The target is a universal stress protein from Halalkalicoccus jeotgali.

Target sequence: MIVAAAIDGGRSSGHLVSEAAELADALGRELHVIHVMEQADMKQGTGDVEGPDARSIKQQAKDIAADTSSATSADFTPIGLIGQPVREVIEYTKVTI

Starting antibody Fv, with VH and VL each numbered sequentially: VH: QVQLVQSGAEVKKPGSSVKVSCKASGGTSRNNLISWVRQAPGQGLEWMGWINIRYGNTNYAQKFQGRVIITADESSNTAYMELNSLKSEDTAVYYCAKASGYTQYGNRYSNGAGLDIWGQGTMVTVSS VL: DIVLTQTPLSLPVSLGDQASISCRSSQSLLNSNGINRLHWYLQKPGQSPKLLIYKASNRASGVPDRFSGSGSGTDFTLKISRVEAEDLGVYFCSQTLHTSPYTFGAGTKLELK

All structures and effects on binding described here come from computation rather than experiment.

Q: What happens with W to T at position 50 of VH, in CDR-H2?

A: The candidate is predicted to bind about as well as the starting design, which remains the current lead. VH W50 rests against target T72, whereas the much smaller threonine makes no lasting contact, and VH Y102 and N111 lose some contacts too. The large ring appears dispensable in this background.

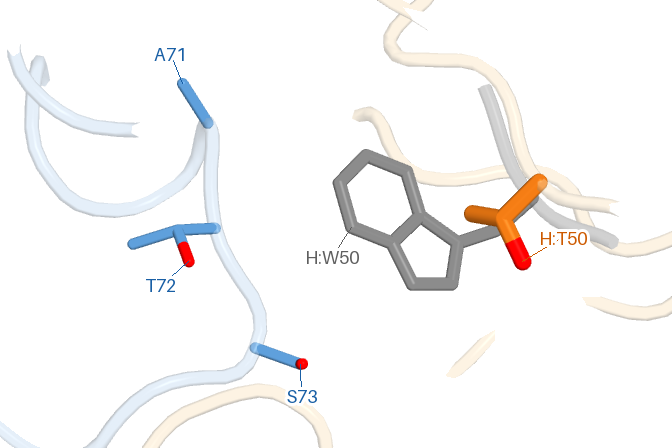
W to T at VH position 50 beside target A71, T72 and S73, with the old side chain gray, the new one orange and target residues blue. The close-ups each come from a single predicted structure, whose polar contacts are dashed; the description keeps to bonds found in a majority of the models.

Q: How about G to R at position 112 of VH, in CDR-H3?

A: This mutation is expected to enhance affinity, and the candidate becomes the current lead. Glycine has no side chain to offer the target. Arginine forms salt bridges with target D25 and D75, hydrogen bonds to the backbone and side chain of S73, and lies against S73 and A74. A few contacts shift elsewhere, but the likely source of the gain is a long, positively charged side chain reaching an acidic patch.

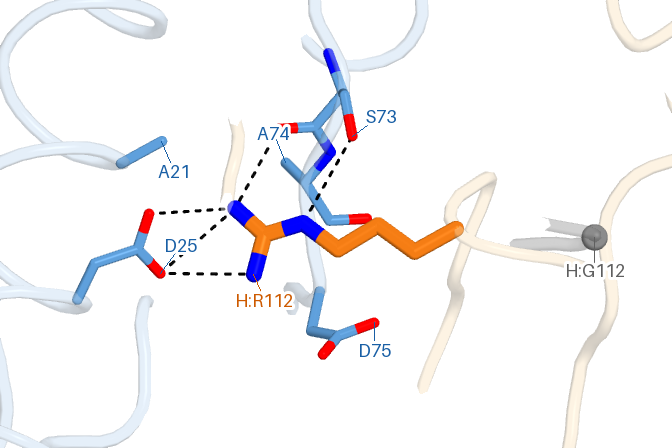
G to R at VH position 112 with target A21, D25, S73, A74 and D75, the old binder overlaid on the new pose.

Q: What does H to R at position 98 of VL, in CDR-L3, do?

A: It scores level with the current lead and is not kept. Histidine and arginine both lean on target D25. Although arginine carries the opposite charge to that aspartate, no salt bridge appears, and VH Y55 loses its hydrogen bond to target D67.

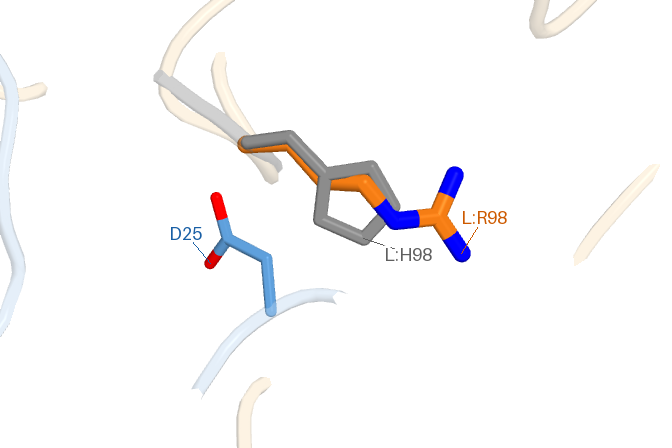
H to R at VL position 98 next to target D25.

Q: What if VL takes S to T at position 32 in CDR-L1, plus L to Q at position 97 and H to Y at position 98 in CDR-L3?

A: Predicted binding is essentially unchanged, so the current lead stays. VL S32 sits against target R29 and E30, while threonine only grazes G28 and E30. VL Q97 gives up the leucine's faint contact with target D25 and D75, and VL Y98 meets D25 much as histidine does. Small individual effects could be cancelling out.

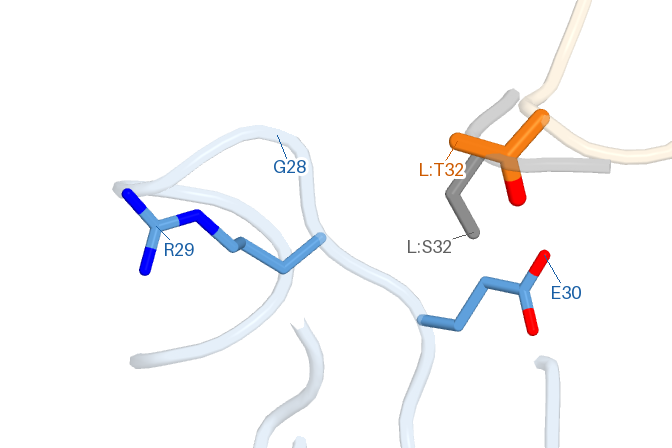
S to T at VL position 32 near target G28, R29 and E30.

Q: How does N to D at position 107 of VH, in CDR-H3, fare?

A: The candidate underperforms the current lead in silico and is dropped. VH N107 hydrogen bonds to target K62 and the backbone of P78, and rests on T77. Aspartate merely brushes this area, and VH R54 and Y55 lose their bonds to target D67. Unlike asparagine, an aspartate side chain cannot donate a hydrogen bond to a backbone carbonyl, which may matter here, where no salt bridge with target K62 compensates.

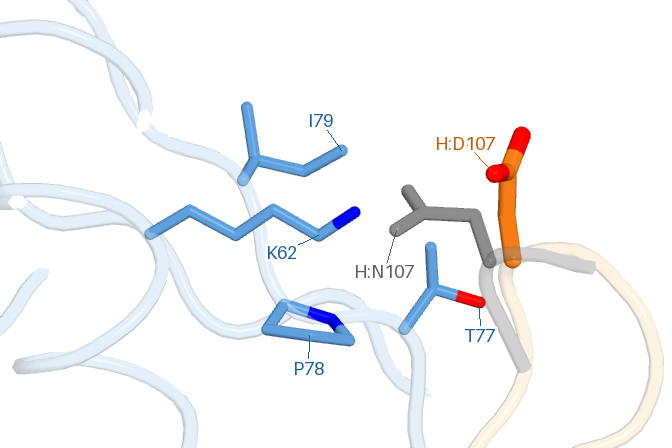
N to D at VH position 107 with target K62, T77, P78 and I79.

Q: What comes of S to G at position 100 of VL, in CDR-L3?

A: It is predicted to bind far more weakly than the current lead, so serine stays. VL S100 has no stable contact with the target, and the mutant cannot be placed reliably, so contacts do not explain the drop. One possibility is that glycine makes the loop too flexible to position its neighbors.

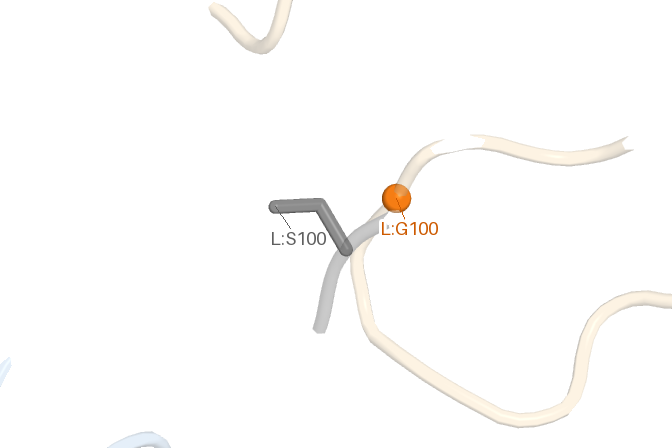
S to G at VL position 100, with no target residue close enough to draw.

Q: What about A to P at position 99 and Q to E at position 104 of VH, both in CDR-H3, together with H to R at position 98 of VL?

A: This combination outperforms the current lead in silico, and all three mutations carry forward. Neither VH position engages the target steadily before or after, and VL R98 lies against target D25 as histidine does, so the contacts offer no clear explanation. Proline might stiffen CDR-H3 in a useful shape. However, neither VH mutation is tested alone, and the VL mutation is neutral by itself, so the credit belongs to the set.

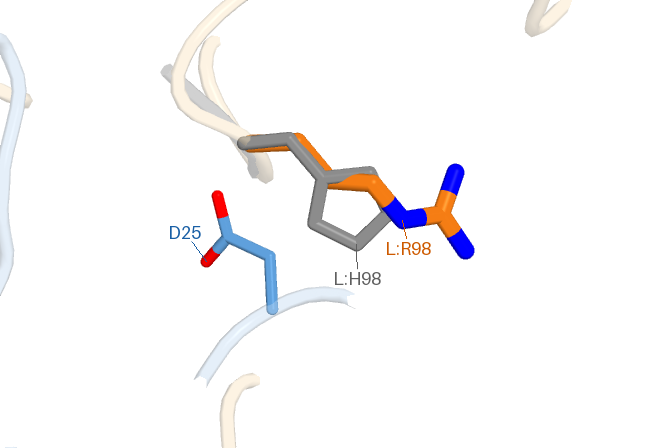
H to R at VL position 98 alongside target D25.

Q: What follows from restoring three starting residues, with P to A at position 99 and R to G at position 112 of VH, and R to H at position 98 of VL?

A: The candidate scores far below the current lead and is set aside. Glycine at VH 112 gives up the salt bridges to target D25 and D75 and the hydrogen bonds to S73. VL H98 gains a hydrogen bond to target D25, while VH 99 still makes no lasting contact. Losing VH R112 plausibly contributes, given its earlier benefit alone, but this candidate cannot separate the three effects.

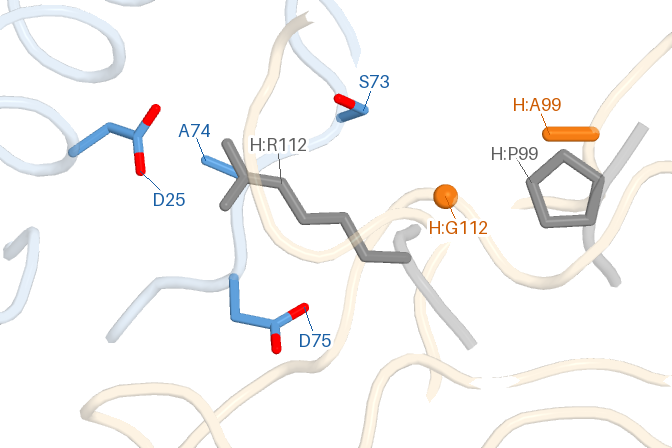
R to G at VH position 112 and P to A at VH position 99, with target D25, S73, A74 and D75.

Q: How does the design respond to N to H at position 107 of VH, with T to P at position 99 and Y to F at position 102 of VL, both in CDR-L3?

A: These mutations are expected to reduce affinity sharply, and none is kept. In the current lead, VH N107 hydrogen bonds to target K62, VL T99 to target D25 and the S73 backbone, and VL Y102 to target S73. The candidate yields no trustworthy bound structure to compare. Proline lacks threonine's hydroxyl and backbone NH, and phenylalanine lacks tyrosine's hydroxyl, so lost hydrogen bonds are a reasonable guess, though no single mutation can be blamed.

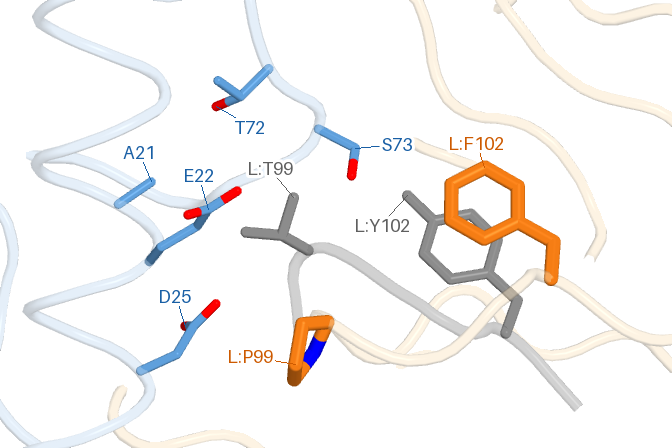
T to P at VL position 99 and Y to F at VL position 102, with target A21, E22, D25, T72 and S73.

Q: What does N to D at position 107 of VH do in the present background?

A: This time predicted affinity holds steady, and the current lead keeps its asparagine. A hydrogen bond to target K62 becomes a salt bridge with the same lysine, apparently an even trade. That bridge is missing from the earlier aspartate candidate, which suggests that the mutation's effect depends on how the surrounding loop presents it.

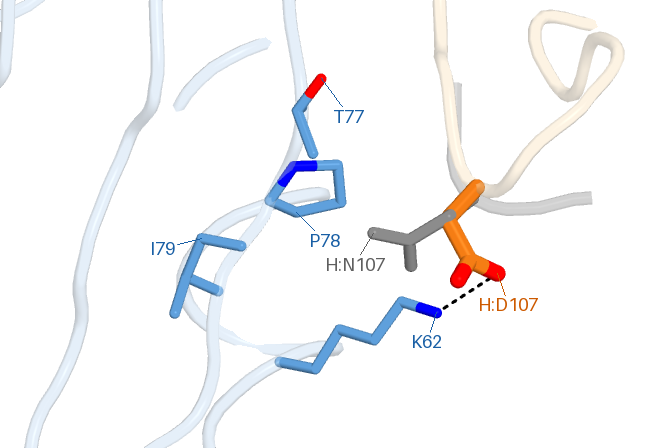
N to D at VH position 107 near target K62, T77, P78 and I79.

Q: What is the effect of Y to E at position 55 of VH, in CDR-H2?

A: The candidate is predicted to bind neither better nor worse, leaving the current lead in place. Tyrosine rests on target A71. Glutamate instead lies against target R11 and G14 and hydrogen bonds to the backbone of G14 and H15. These polar contacts may make up for the missing ring.

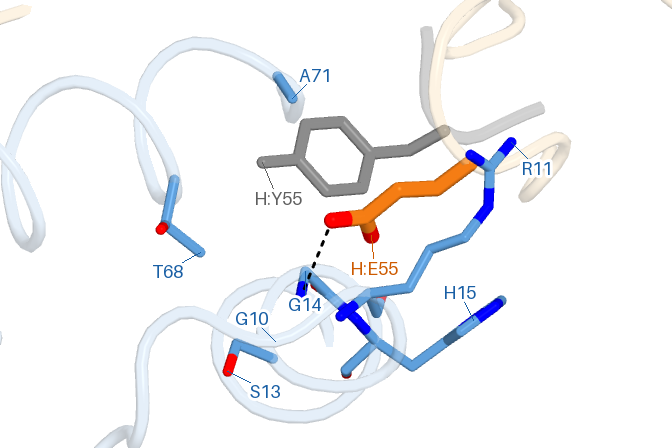
Y to E at VH position 55, with target residues including R11, G14, H15 and A71.

Q: And N to T at position 31 of VH, in CDR-H1?

A: It performs on a par with the current lead in silico and is not adopted. Asparagine sits against target S70, while threonine only skims it. That contact seems to contribute little.

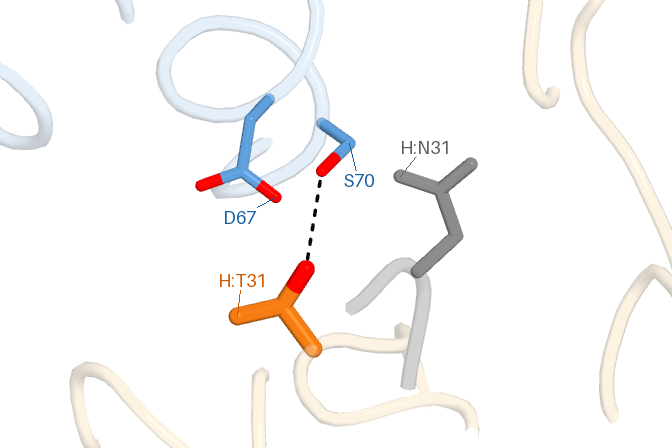
N to T at VH position 31 with target D67 and S70, the old binder overlaid on the new pose.

Q: What happens with R to K at position 37 of VL, in CDR-L1?

A: The candidate is predicted to bind much worse than the current lead, so arginine stays. Both residues form a salt bridge with target D75. Elsewhere, VH W50 loses contact with target T72 and S73, and VH N111 loses its backbone hydrogen bond to target A74, although VH Y55 and N107 gain contacts. Arginine's broad, flat tip may support the local geometry in a way that lysine's charge alone cannot.

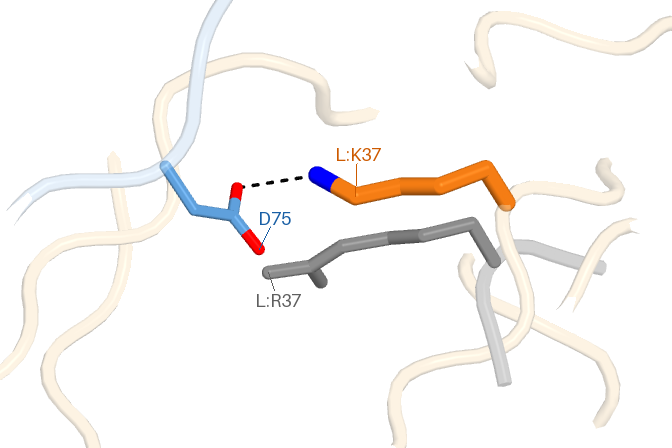
R to K at VL position 37 beside target D75.

Q: How about Y to N at position 55 of VH?

A: This candidate scores far below the current lead and is discarded. Tyrosine contacts target A71, but the asparagine version has no dependable modelled pose, leaving the cause uncertain. Since glutamate is tolerated, losing the ring cannot be the whole story. Asparagine may be too short to supply either residue's contacts.

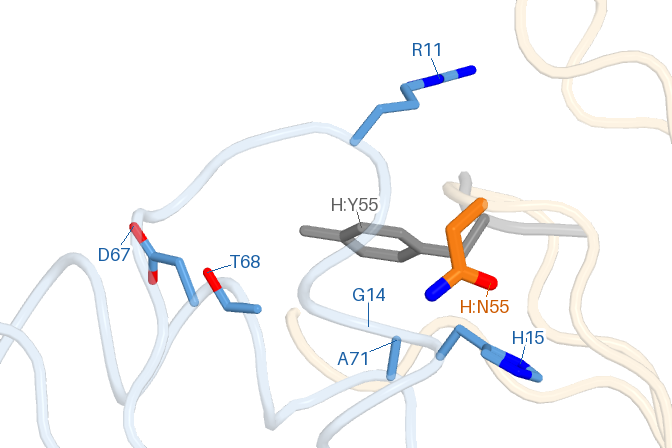
Y to N at VH position 55 with target R11, G14, H15, D67, T68 and A71.

Q: What does Y to P at position 55 of VH do?

A: Proline is expected to reduce affinity, and the current lead stands. It trades contact with target A71 for contact with R11. Glutamate makes a similar move but adds hydrogen bonds to the target backbone, which proline's side chain cannot form. That difference may account for the loss.

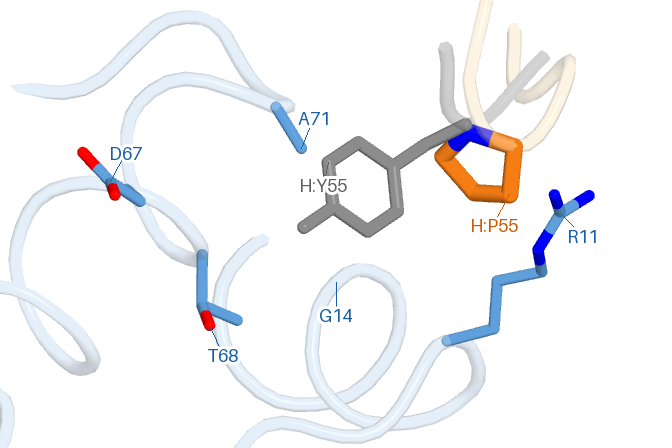
Y to P at VH position 55 with target R11, G14, D67, T68 and A71.

Q: What comes of N to S at position 111 of VH, in CDR-H3?

A: The candidate is predicted to bind more tightly and becomes the current lead. Serine keeps the asparagine's hydrogen bonds to the backbone of target T72 and A74, while giving up its contact with S73. VH Y102 also gains a hydrogen bond to the backbone of target A66. The smaller side chain may let the loop settle more comfortably while doing the same polar job.

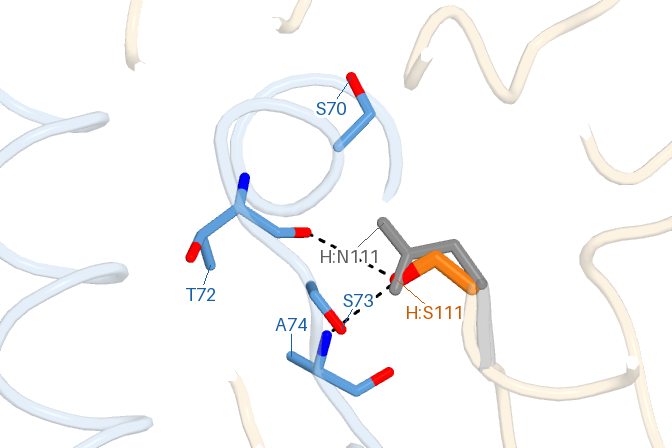
N to S at VH position 111 with target S70, T72, S73 and A74.

That candidate is the best overall and is predicted to bind far better than the starting design. In VH it carries A to P at position 99, Q to E at position 104, N to S at position 111 and G to R at position 112. In VL it carries H to R at position 98.

Final design: VH: QVQLVQSGAEVKKPGSSVKVSCKASGGTSRNNLISWVRQAPGQGLEWMGWINIRYGNTNYAQKFQGRVIITADESSNTAYMELNSLKSEDTAVYYCAKPSGYTEYGNRYSSRAGLDIWGQGTMVTVSS VL: DIVLTQTPLSLPVSLGDQASISCRSSQSLLNSNGINRLHWYLQKPGQSPKLLIYKASNRASGVPDRFSGSGSGTDFTLKISRVEAEDLGVYFCSQTLRTSPYTFGAGTKLELK

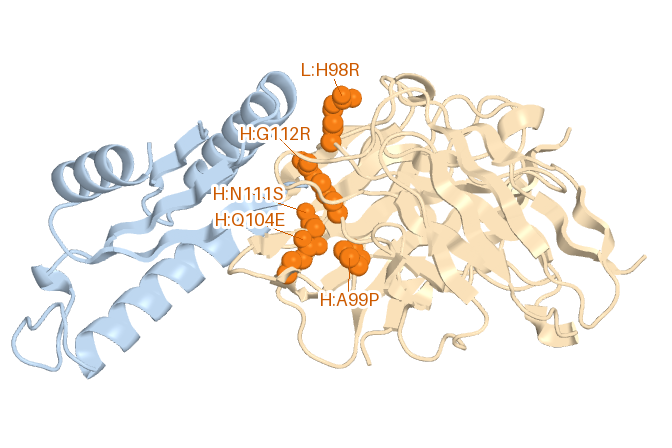
The whole final complex, with the target pale blue, the binder pale orange and side chains that differ from the start as orange spheres.

The predictions favor a binder that meets target D25 and D75 with well-placed arginines and hydrogen bonds along target T72 to F76. VH R112 bridges both aspartates, and VL R37 pairs with D75, where lysine is a poor substitute. A small polar serine suits VH 111. In the modelled complex, VH Y102 and Y109 cover target F76, while VL T99 and Y102 supply hydrogen bonds around target D25 and S73.

There is more latitude at VH 31, VH 50 and VL 98, where the single replacements tried change little. VH 55 accepts tyrosine or glutamate, and asparagine is the more dependable partner for target K62 at VH 107. The predictions argue against asparagine or proline at VH 55, the combination of VH H107 with VL P99 and F102, and glycine at VL 100, even though the serine there makes no lasting contact with the target.